Scientist: The target is a TnsA endonuclease C-terminal domain-containing protein from Bacillales: MTEKQLPRQLAKNIEWVRETLLEGAEGKLDKESLSVVMLRFLLENDELPIREVLKQFDKTEELQKGTGLFLFRYLIAKKELIIDMTKKIDLSSKVSDLLI

The starting antibody Fv, numbered sequentially along each chain, is: VH: QVHLQQSGAELMKPGASVKISCKATGYEKLLSAQEWVKQRPGHGLEWLGEIFMGSGFTHYNEKFKGKATFTTDTSSNTAYMQLSSLTSEDSAVYYCSRREFRGRFAYWGQGTSVTVSS VL: DIVMTQATPSIPVTPGESVSISCRSNKSVEGYPYGYNLYWFLQRPGQSPRLLIFRGTNRASGVPDRFSGSGSGTAFTLRISRVEAADVGIYFCLQNYSTYSTFGAGTKLELK

Here is the predicted structure of the unmutated complex.
Amino acid sequence: MTEKQLPRQLAKNIEWVRETLLEGAEGKLDKESLSVVMLRFLLENDELPIREVLKQFDKTEELQKGTGLFLFRYLIAKKELIIDMTKKIDLSSKVSDLLI
Amino acid sequence: QVHLQQSGAELMKPGASVKISCKATGYEKLLSAQEWVKQRPGHGLEWLGEIFMGSGFTHYNEKFKGKATFTTDTSSNTAYMQLSSLTSEDSAVYYCSRREFRGRFAYWGQGTSVTVSS
Amino acid sequence: DIVMTQATPSIPVTPGESVSISCRSNKSVEGYPYGYNLYWFLQRPGQSPRLLIFRGTNRASGVPDRFSGSGSGTAFTLRISRVEAADVGIYFCLQNYSTYSTFGAGTKLELK
Repeated sequence: MTEKQLPRQLAKNIEWVRETLLEGAEGKLDKESLSVVMLRFLLENDELPIREVLKQFDKTEELQKGTGLFLFRYLIAKKELIIDMTKKIDLSSKVSDLLI
Repeated sequence: QVHLQQSGAELMKPGASVKISCKATGYEKLLSAQEWVKQRPGHGLEWLGEIFMGSGFTHYNEKFKGKATFTTDTSSNTAYMQLSSLTSEDSAVYYCSRREFRGRFAYWGQGTSVTVSS
Repeated sequence: DIVMTQATPSIPVTPGESVSISCRSNKSVEGYPYGYNLYWFLQRPGQSPRLLIFRGTNRASGVPDRFSGSGSGTAFTLRISRVEAADVGIYFCLQNYSTYSTFGAGTKLELK
């Protein structure tokens, strides 16, 4: 990633998370309750790849595949989870390496 | 490097409320959970719950809902626990403990003794 | 709820001996999502608890290698080789696997 690409990566990451804030997105999902559970999952499993944590969250909470990823994006958009938005969001990264 | 400093001992009357503090200094994290633990003689350690410092989301042990209330002041990196409607069963040492992100560590405060006189 | 049982409330020990402290859960804490959410603490007289072992087997920073954690499923062990007088205190296990964290009742290690 060159210095010329930093603004583009930031824009891509913003685009990737902001759609979860649209009214009606995942409308029946209890975002608040599940967000607490998600934060606990992330904190407890900080040495695991994010993709694996999100996959296990879906299984454990008996949710539709992809729900954990939606909540992850939602929490970033809400600034409840903080990441370096200037870098590529690599879900194969350890939780502790990606999240601040 | 992280230090948790708790407020001092409290001598309380039944029916009162008390608020104890836990201030973190040293290393600051945006995602961390402040946990609270009760220790009475003969009862071991009981987990009361946690609060996430950045978001303010709380998670209570059901046994202590209504008894304990957690809050934070992120500007001072301080967590608070209020105990309401005190009885003699609330007499204990209360610890704060923090688990930071990337933390396989728990940091513990020195404890705050609460004594509820009959 | 996950109940943590430490069946032995006290273990008398002579310095230099090895000792094992057991902790059992009523439900598995293994393999979720990977590894164990089981922790060991020591509380020395007059002090706050100190983390010894996290995630079943990993020593916390500054903990000597004579402390080791092992176990699987519902049965976990803290082993202390070459016990020293400074190891006296109460050892607690904790599970942080479910929505609640729960402690075992503790096992006191005391000199004969």

Where do they meet?

Colleague: Around a target helix bearing Leu39, Arg40, Leu43 and Glu44, with nearby loops contributing Asp46, Leu48 and Ile82. Heavy-chain Phe52 and Phe101 cover the helix's leucines, while heavy-chain Glu50 and Arg99 pair with target Arg40 and Glu44, respectively. Every structure and outcome here is computed, not measured.

Scientist: Would you expect heavy-chain L31Y with light-chain T99R to destabilise the complex?

Colleague: No, it is predicted to be stabilised. Both old side chains only graze the target. The tyrosine now packs against target Leu43 and Leu99, and the arginine hydrogen-bonds to target Ser33. Longer reach may help at either position. This mutant becomes the current lead.

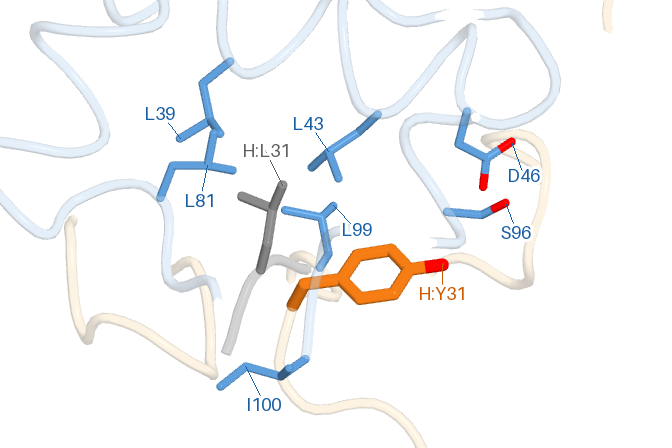
Heavy-chain L31Y near target Leu39, Leu43 and Leu99, with the old side chain gray, the new one orange and target residues blue. In every panel, a dashed line is a polar contact in that particular model; some don't hold up in repeat predictions, and the text doesn't count them.

Scientist: Tell me whether heavy-chain F101I with light-chain N37D binds better or worse than the current lead.

Colleague: Far worse, by prediction. The original residues only brush target Asp46 and Glu44, respectively, and the mutant has no reliable pose. An aspartate could repel Glu44, but that is conjecture.

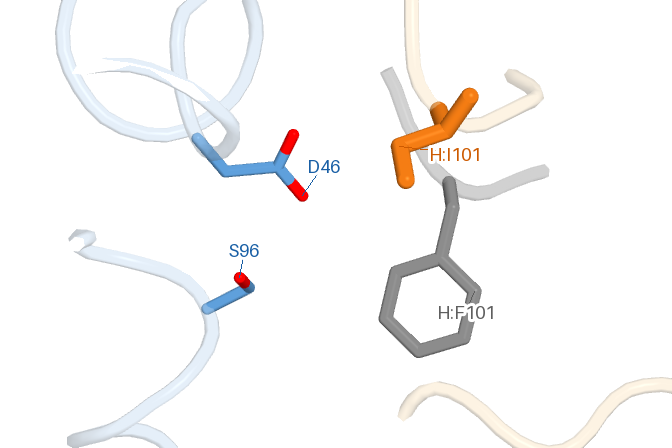
Heavy-chain F101I near target Asp46 and Ser96.

Scientist: How does binding shift, if at all, with heavy-chain G54T?

Colleague: Predicted binding shifts upward, making this the current lead. The threonine hardly touches the target, but the pose moves: heavy-chain Tyr31 gains packing against target Leu39 and Leu81 and a hydrogen bond to Ile82's backbone. The benefit looks indirect, perhaps from restricting CDR-H2.

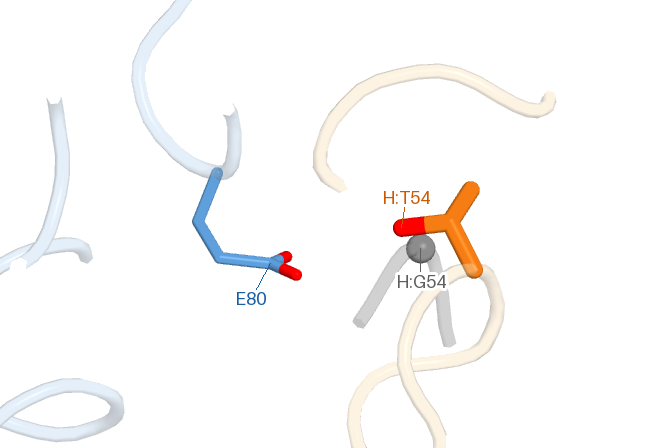
Heavy-chain G54T near target Glu80, with the old binder overlaid on the new pose.

Scientist: Would light-chain P33Y and R99H destabilise the complex?

Colleague: Yes, that is the prediction. The tyrosine keeps proline's contact with target Leu48 and adds a hydrogen bond to Glu52. However, histidine retains just a hydrogen bond to target Glu61, losing arginine's salt bridge there and its packing against Leu34 and Val37. That loss may outweigh the gain.

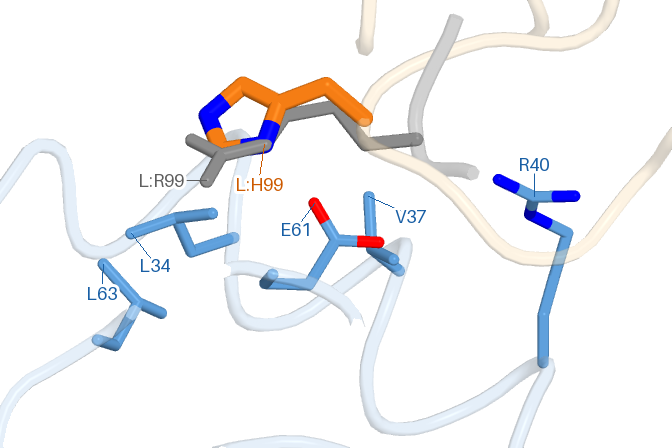
Light-chain R99H near target Leu34, Val37 and Glu61.

Scientist: Do heavy-chain S55H and R99W leave binding better or worse?

Colleague: Neither; modelled binding looks about equal, so the current lead stays. Histidine preserves serine's hydrogen bond to target Glu80. Tryptophan still packs against target Arg40, without the like charge, and also reaches Leu43, yet no net gain follows.

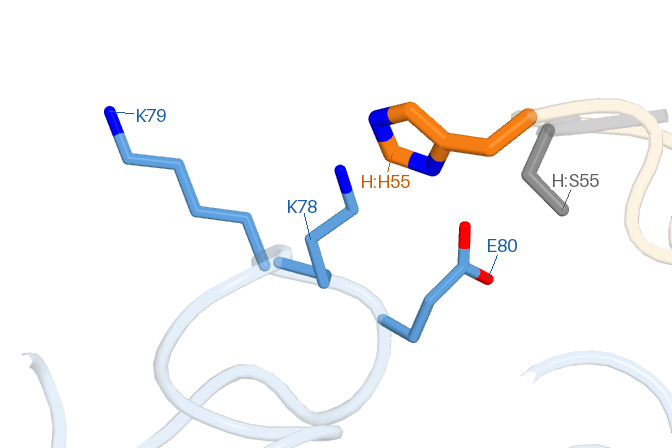
Heavy-chain S55H near target Lys78, Lys79 and Glu80.

Scientist: Can you tell me how binding shifts with heavy-chain L30F and R102H?

Colleague: It is predicted to fall. Phenylalanine makes fuller contact with target Ile82, but arginine's salt bridges to target Asp46 and Glu47 give way to a hydrogen bond with Asp46. That acidic loop probably prefers a full positive charge.

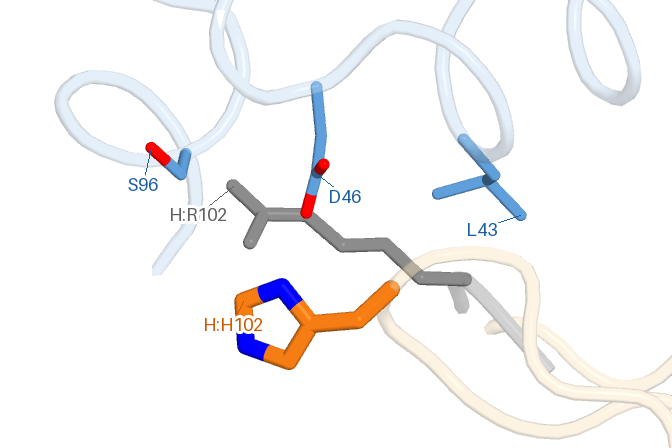
Heavy-chain R102H near target Asp46 and Ser96, with the old binder overlaid on the new pose.

Scientist: Would you expect heavy-chain Y31H with light-chain Y32D to destabilise things?

Colleague: Yes, severely in the model. Histidine keeps the hydrogen bond to target Ile82's backbone but loses Leu39 and Leu43. The aspartate, replacing a tyrosine that grazes target Asn45, puts charge against hydrophobic Leu48. Either could be costly.

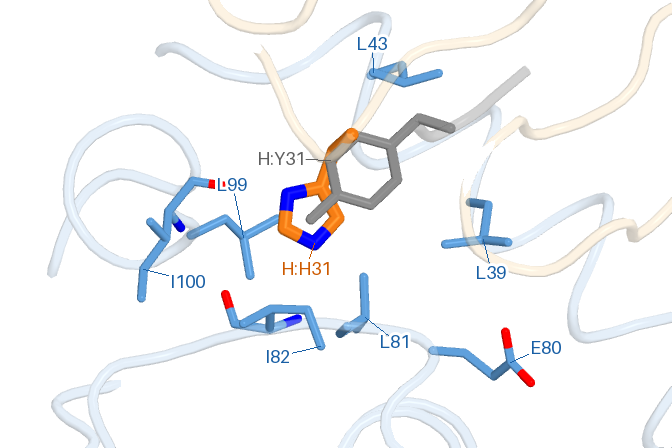
Heavy-chain Y31H near target Leu39, Leu43, Leu81 and Ile82.

Scientist: Is light-chain G31D better or worse?

Colleague: Predicted binding is much worse, with no dependable pose. The glycine has no steady target contact, so lost contacts don't explain it. CDR-L1 may need its flexibility or tolerate the charge poorly.

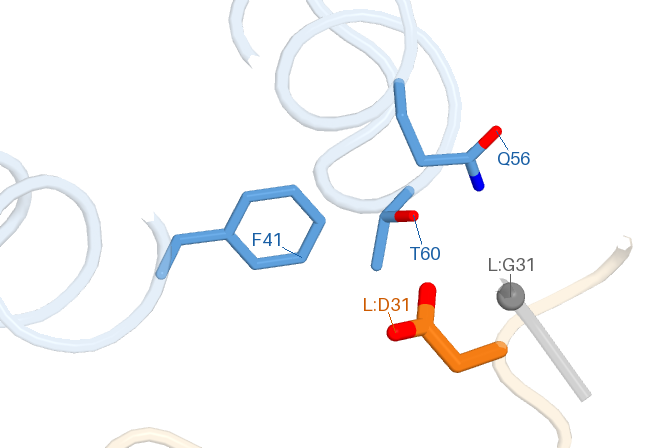
Light-chain G31D near target Phe41, Gln56 and Thr60.

Scientist: How does binding move with heavy-chain R102H and light-chain Y32H?

Colleague: Sharply downward, in the prediction. The pose shifts, and the light-chain histidine gains contacts with target Asn45 and Leu48. The heavy-chain histidine hydrogen-bonds to target Asp46 and Glu47, but both salt bridges vanish. Hydrogen bonds may be poor replacements, though neither substitution is isolated.

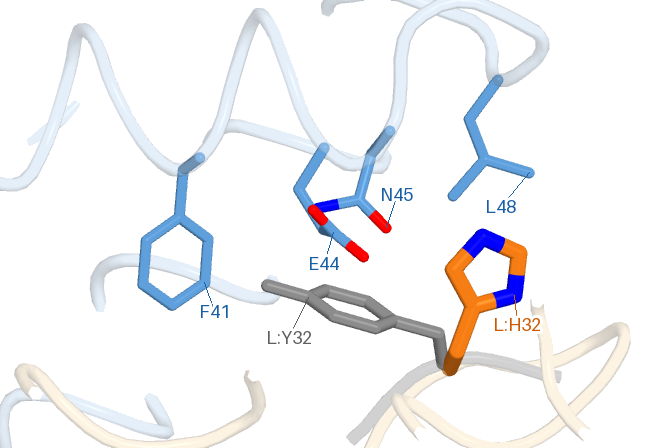
Light-chain Y32H near target Asn45 and Leu48.

Scientist: Would heavy-chain F57L with light-chain Y34I destabilise the complex?

Colleague: Yes, it is likely destabilised. Leucine keeps target Glu80 and picks up Val36 but loses the ring's contacts with Glu32 and Lys78. Isoleucine gives up tyrosine's packing against target Leu48. I can't apportion the cost between them.

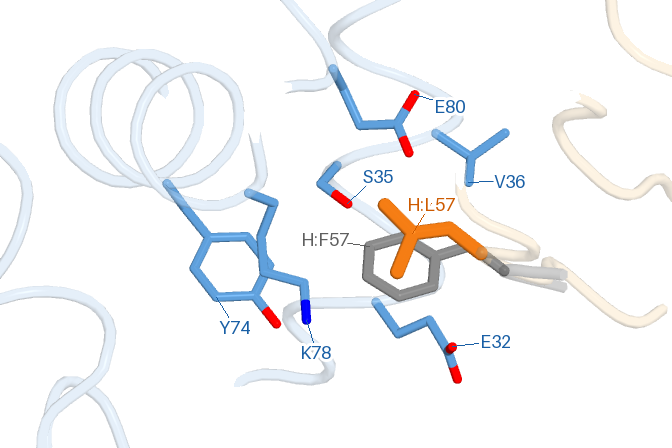
Heavy-chain F57L near target Glu32, Val36, Lys78 and Glu80.

Scientist: Tell me whether heavy-chain R99W with R102T binds better or worse.

Colleague: Far worse, as modelled, and no convincing pose emerges. One arginine lies against target Arg40; the other pairs with Asp46 and Glu47. Since R99W is tolerated alongside S55H, losing those salt bridges is the likelier cause.

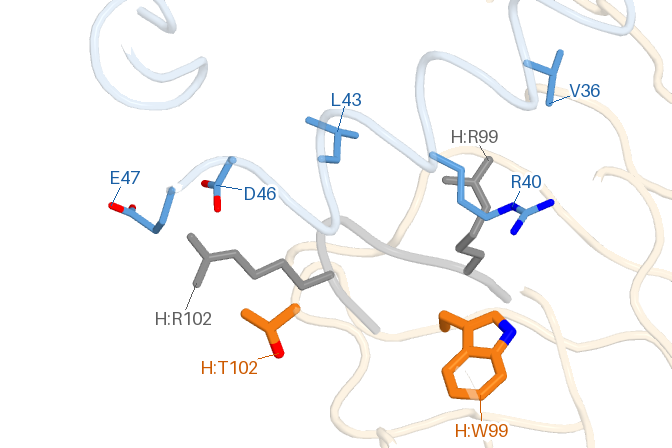
Heavy-chain R99W and R102T near target Arg40, Asp46 and Glu47, with the mutant overlaid on the earlier pose.

Scientist: Does binding shift with heavy-chain M53L?

Colleague: Predicted binding stays about level, and the substitution isn't kept. Neither side chain steadily touches the target, which fits an uneventful hydrophobic swap.

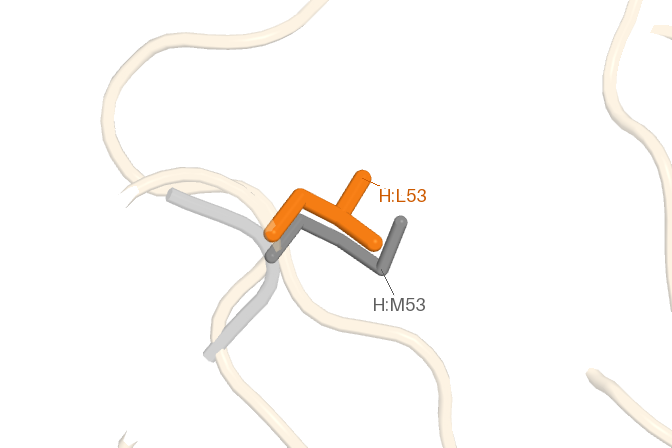
Heavy-chain M53L, with no target residue close enough to draw.

Scientist: Would you expect heavy-chain R104Y to be destabilising?

Colleague: Yes, the model says so. Arginine packs against target Arg40 despite their like charges, whereas tyrosine finds no lasting contact. The packing seems worth more than the repulsion costs.

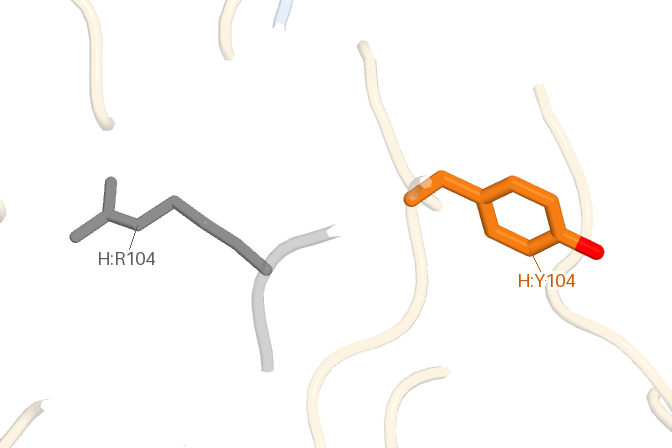
Heavy-chain R104Y, with the old binder overlaid on the new pose and no target residue close enough to draw.

Scientist: Does heavy-chain F57N with light-chain N96I bind better or worse?

Colleague: Better, by prediction, and it becomes the current lead. The pose shifts. The new asparagine packs against target Leu39 and hydrogen-bonds to Glu80, which phenylalanine's ring cannot do. Isoleucine trades a hydrogen bond to target Glu44 for packing, while bonding to Arg40 through the backbone. Either substitution could be responsible.

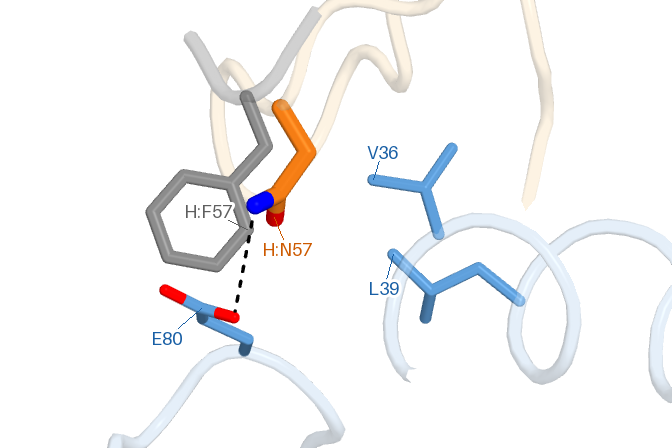
Heavy-chain F57N near target Leu39 and Glu80, with the old binder overlaid on the new pose.

Scientist: What shift, if any, comes with heavy-chain F52L and T58S?

Colleague: Essentially none is predicted, so neither is kept. Leucine retains target Leu39 and exchanges Arg40 for Val36 and Glu80; serine, like threonine, only skims the surface. The pose moves and heavy-chain Tyr31 loses contacts, so gains and losses may cancel.

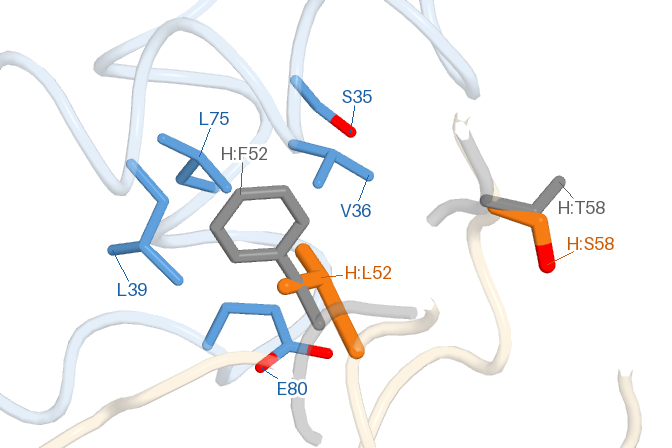
Heavy-chain F52L and T58S near target Val36, Leu39 and Glu80, with the old binder overlaid on the new pose.

Scientist: Would light-chain Y34A and S98W destabilise the complex?

Colleague: No, stability likely stays the same, and the current lead stands. Alanine loses target Leu48, suggesting that contact is dispensable here. Position 98 bonds to target Arg40 through the backbone, which tryptophan preserves.

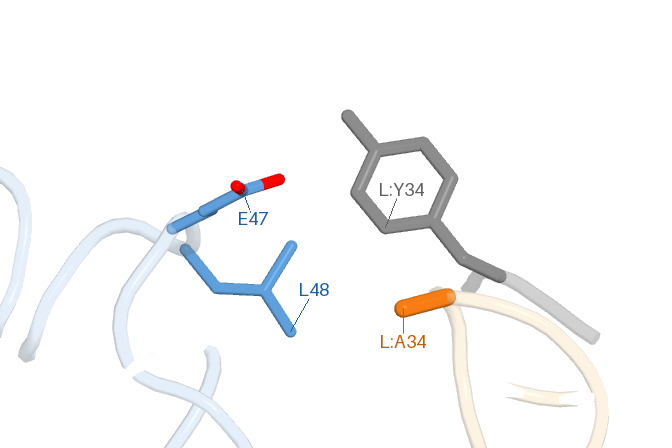
Light-chain Y34A near target Glu47 and Leu48.

Scientist: Is heavy-chain S32P better or worse?

Colleague: Predicted binding is far worse. Serine just brushes target Leu43, while proline packs against Leu39. But the pose shifts, and neighbouring heavy-chain Tyr31 loses target Leu81, Leu99 and its hydrogen bond to Leu39's backbone. Proline's rigidity may misplace that tyrosine.

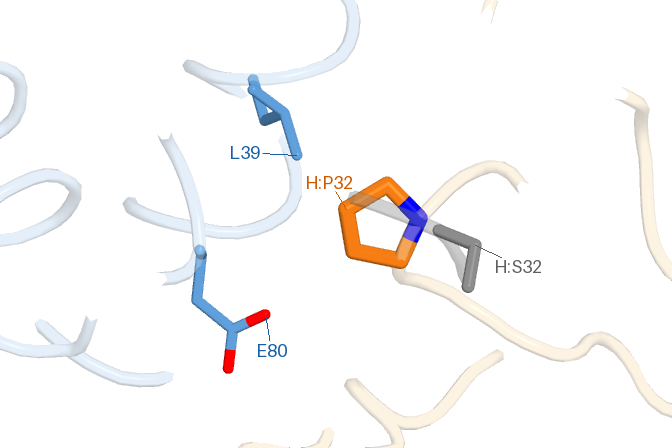
Heavy-chain S32P near target Leu39 and Glu80, with the old binder overlaid on the new pose.

Scientist: How does binding shift with heavy-chain R99K?

Colleague: It drops steeply in the model. Arginine packs against target Leu43 and forms a salt bridge with Glu44; lysine scarcely reaches Glu44, and the pose moves. Given tryptophan's earlier showing, a broad, flat side chain may matter more than charge alone.

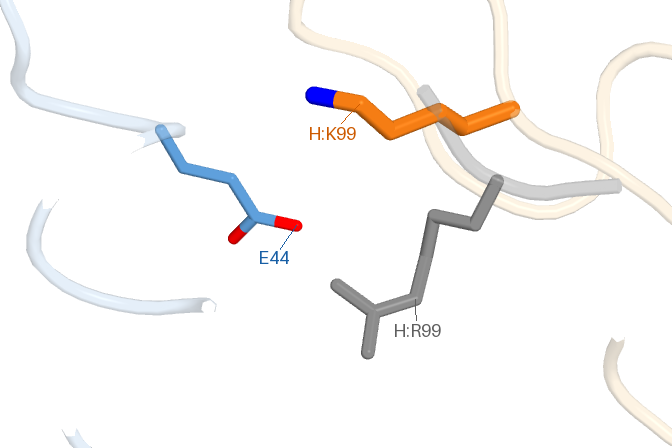
Heavy-chain R99K near target Glu44, with the old binder overlaid on the new pose.

Scientist: Which design comes out best?

Colleague: The one carrying heavy-chain L31Y, G54T and F57N with light-chain N96I and T99R. Its predicted binding is far better than the start's, with moderate confidence in the interface.

Its sequence is: VH: QVHLQQSGAELMKPGASVKISCKATGYEKLYSAQEWVKQRPGHGLEWLGEIFMTSGNTHYNEKFKGKATFTTDTSSNTAYMQLSSLTSEDSAVYYCSRREFRGRFAYWGQGTSVTVSS VL: DIVMTQATPSIPVTPGESVSISCRSNKSVEGYPYGYNLYWFLQRPGQSPRLLIFRGTNRASGVPDRFSGSGSGTAFTLRISRVEAADVGIYFCLQIYSRYSTFGAGTKLELK

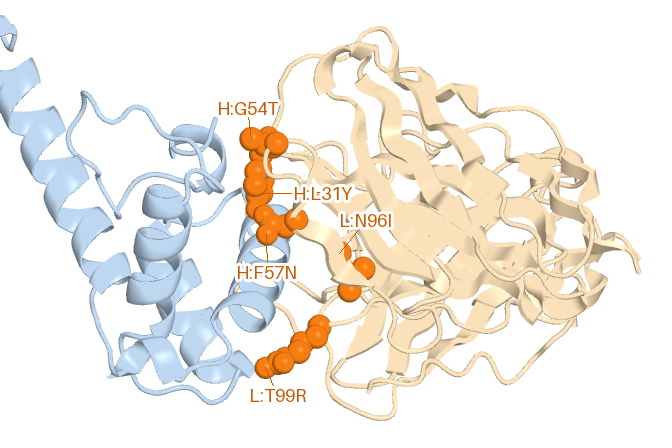
The whole final complex, with the target pale blue, the binder pale orange and side chains that differ from the start as orange spheres.

Scientist: So what does this target want from a binder?

Colleague: The predictions favor aromatic cover for its hydrophobic patch: heavy-chain Tyr31 against target Leu39, Leu42, Leu43, Leu81 and Leu99, and heavy-chain Phe101 against Leu43, Val95 and Leu99. Target Arg40 takes a salt bridge from heavy-chain Glu50 and backbone hydrogen bonds from CDR-L3.

Around that core, they favor arginines facing acids: heavy-chain Arg99 at target Glu44, heavy-chain Arg102 and Arg104 by Asp46, and light-chain Arg99 at Glu61. Heavy-chain Thr54 appears to help indirectly, while polar heavy-chain Asn57 and hydrophobic light-chain Ile96 are supported only as a pair.

They disfavor proline at heavy-chain 32, lysine at heavy-chain 99 and tyrosine at heavy-chain 104. Replacing heavy-chain Arg102 or adding aspartate to CDR-L1 also fares poorly each time, although only light-chain G31D shows this in isolation.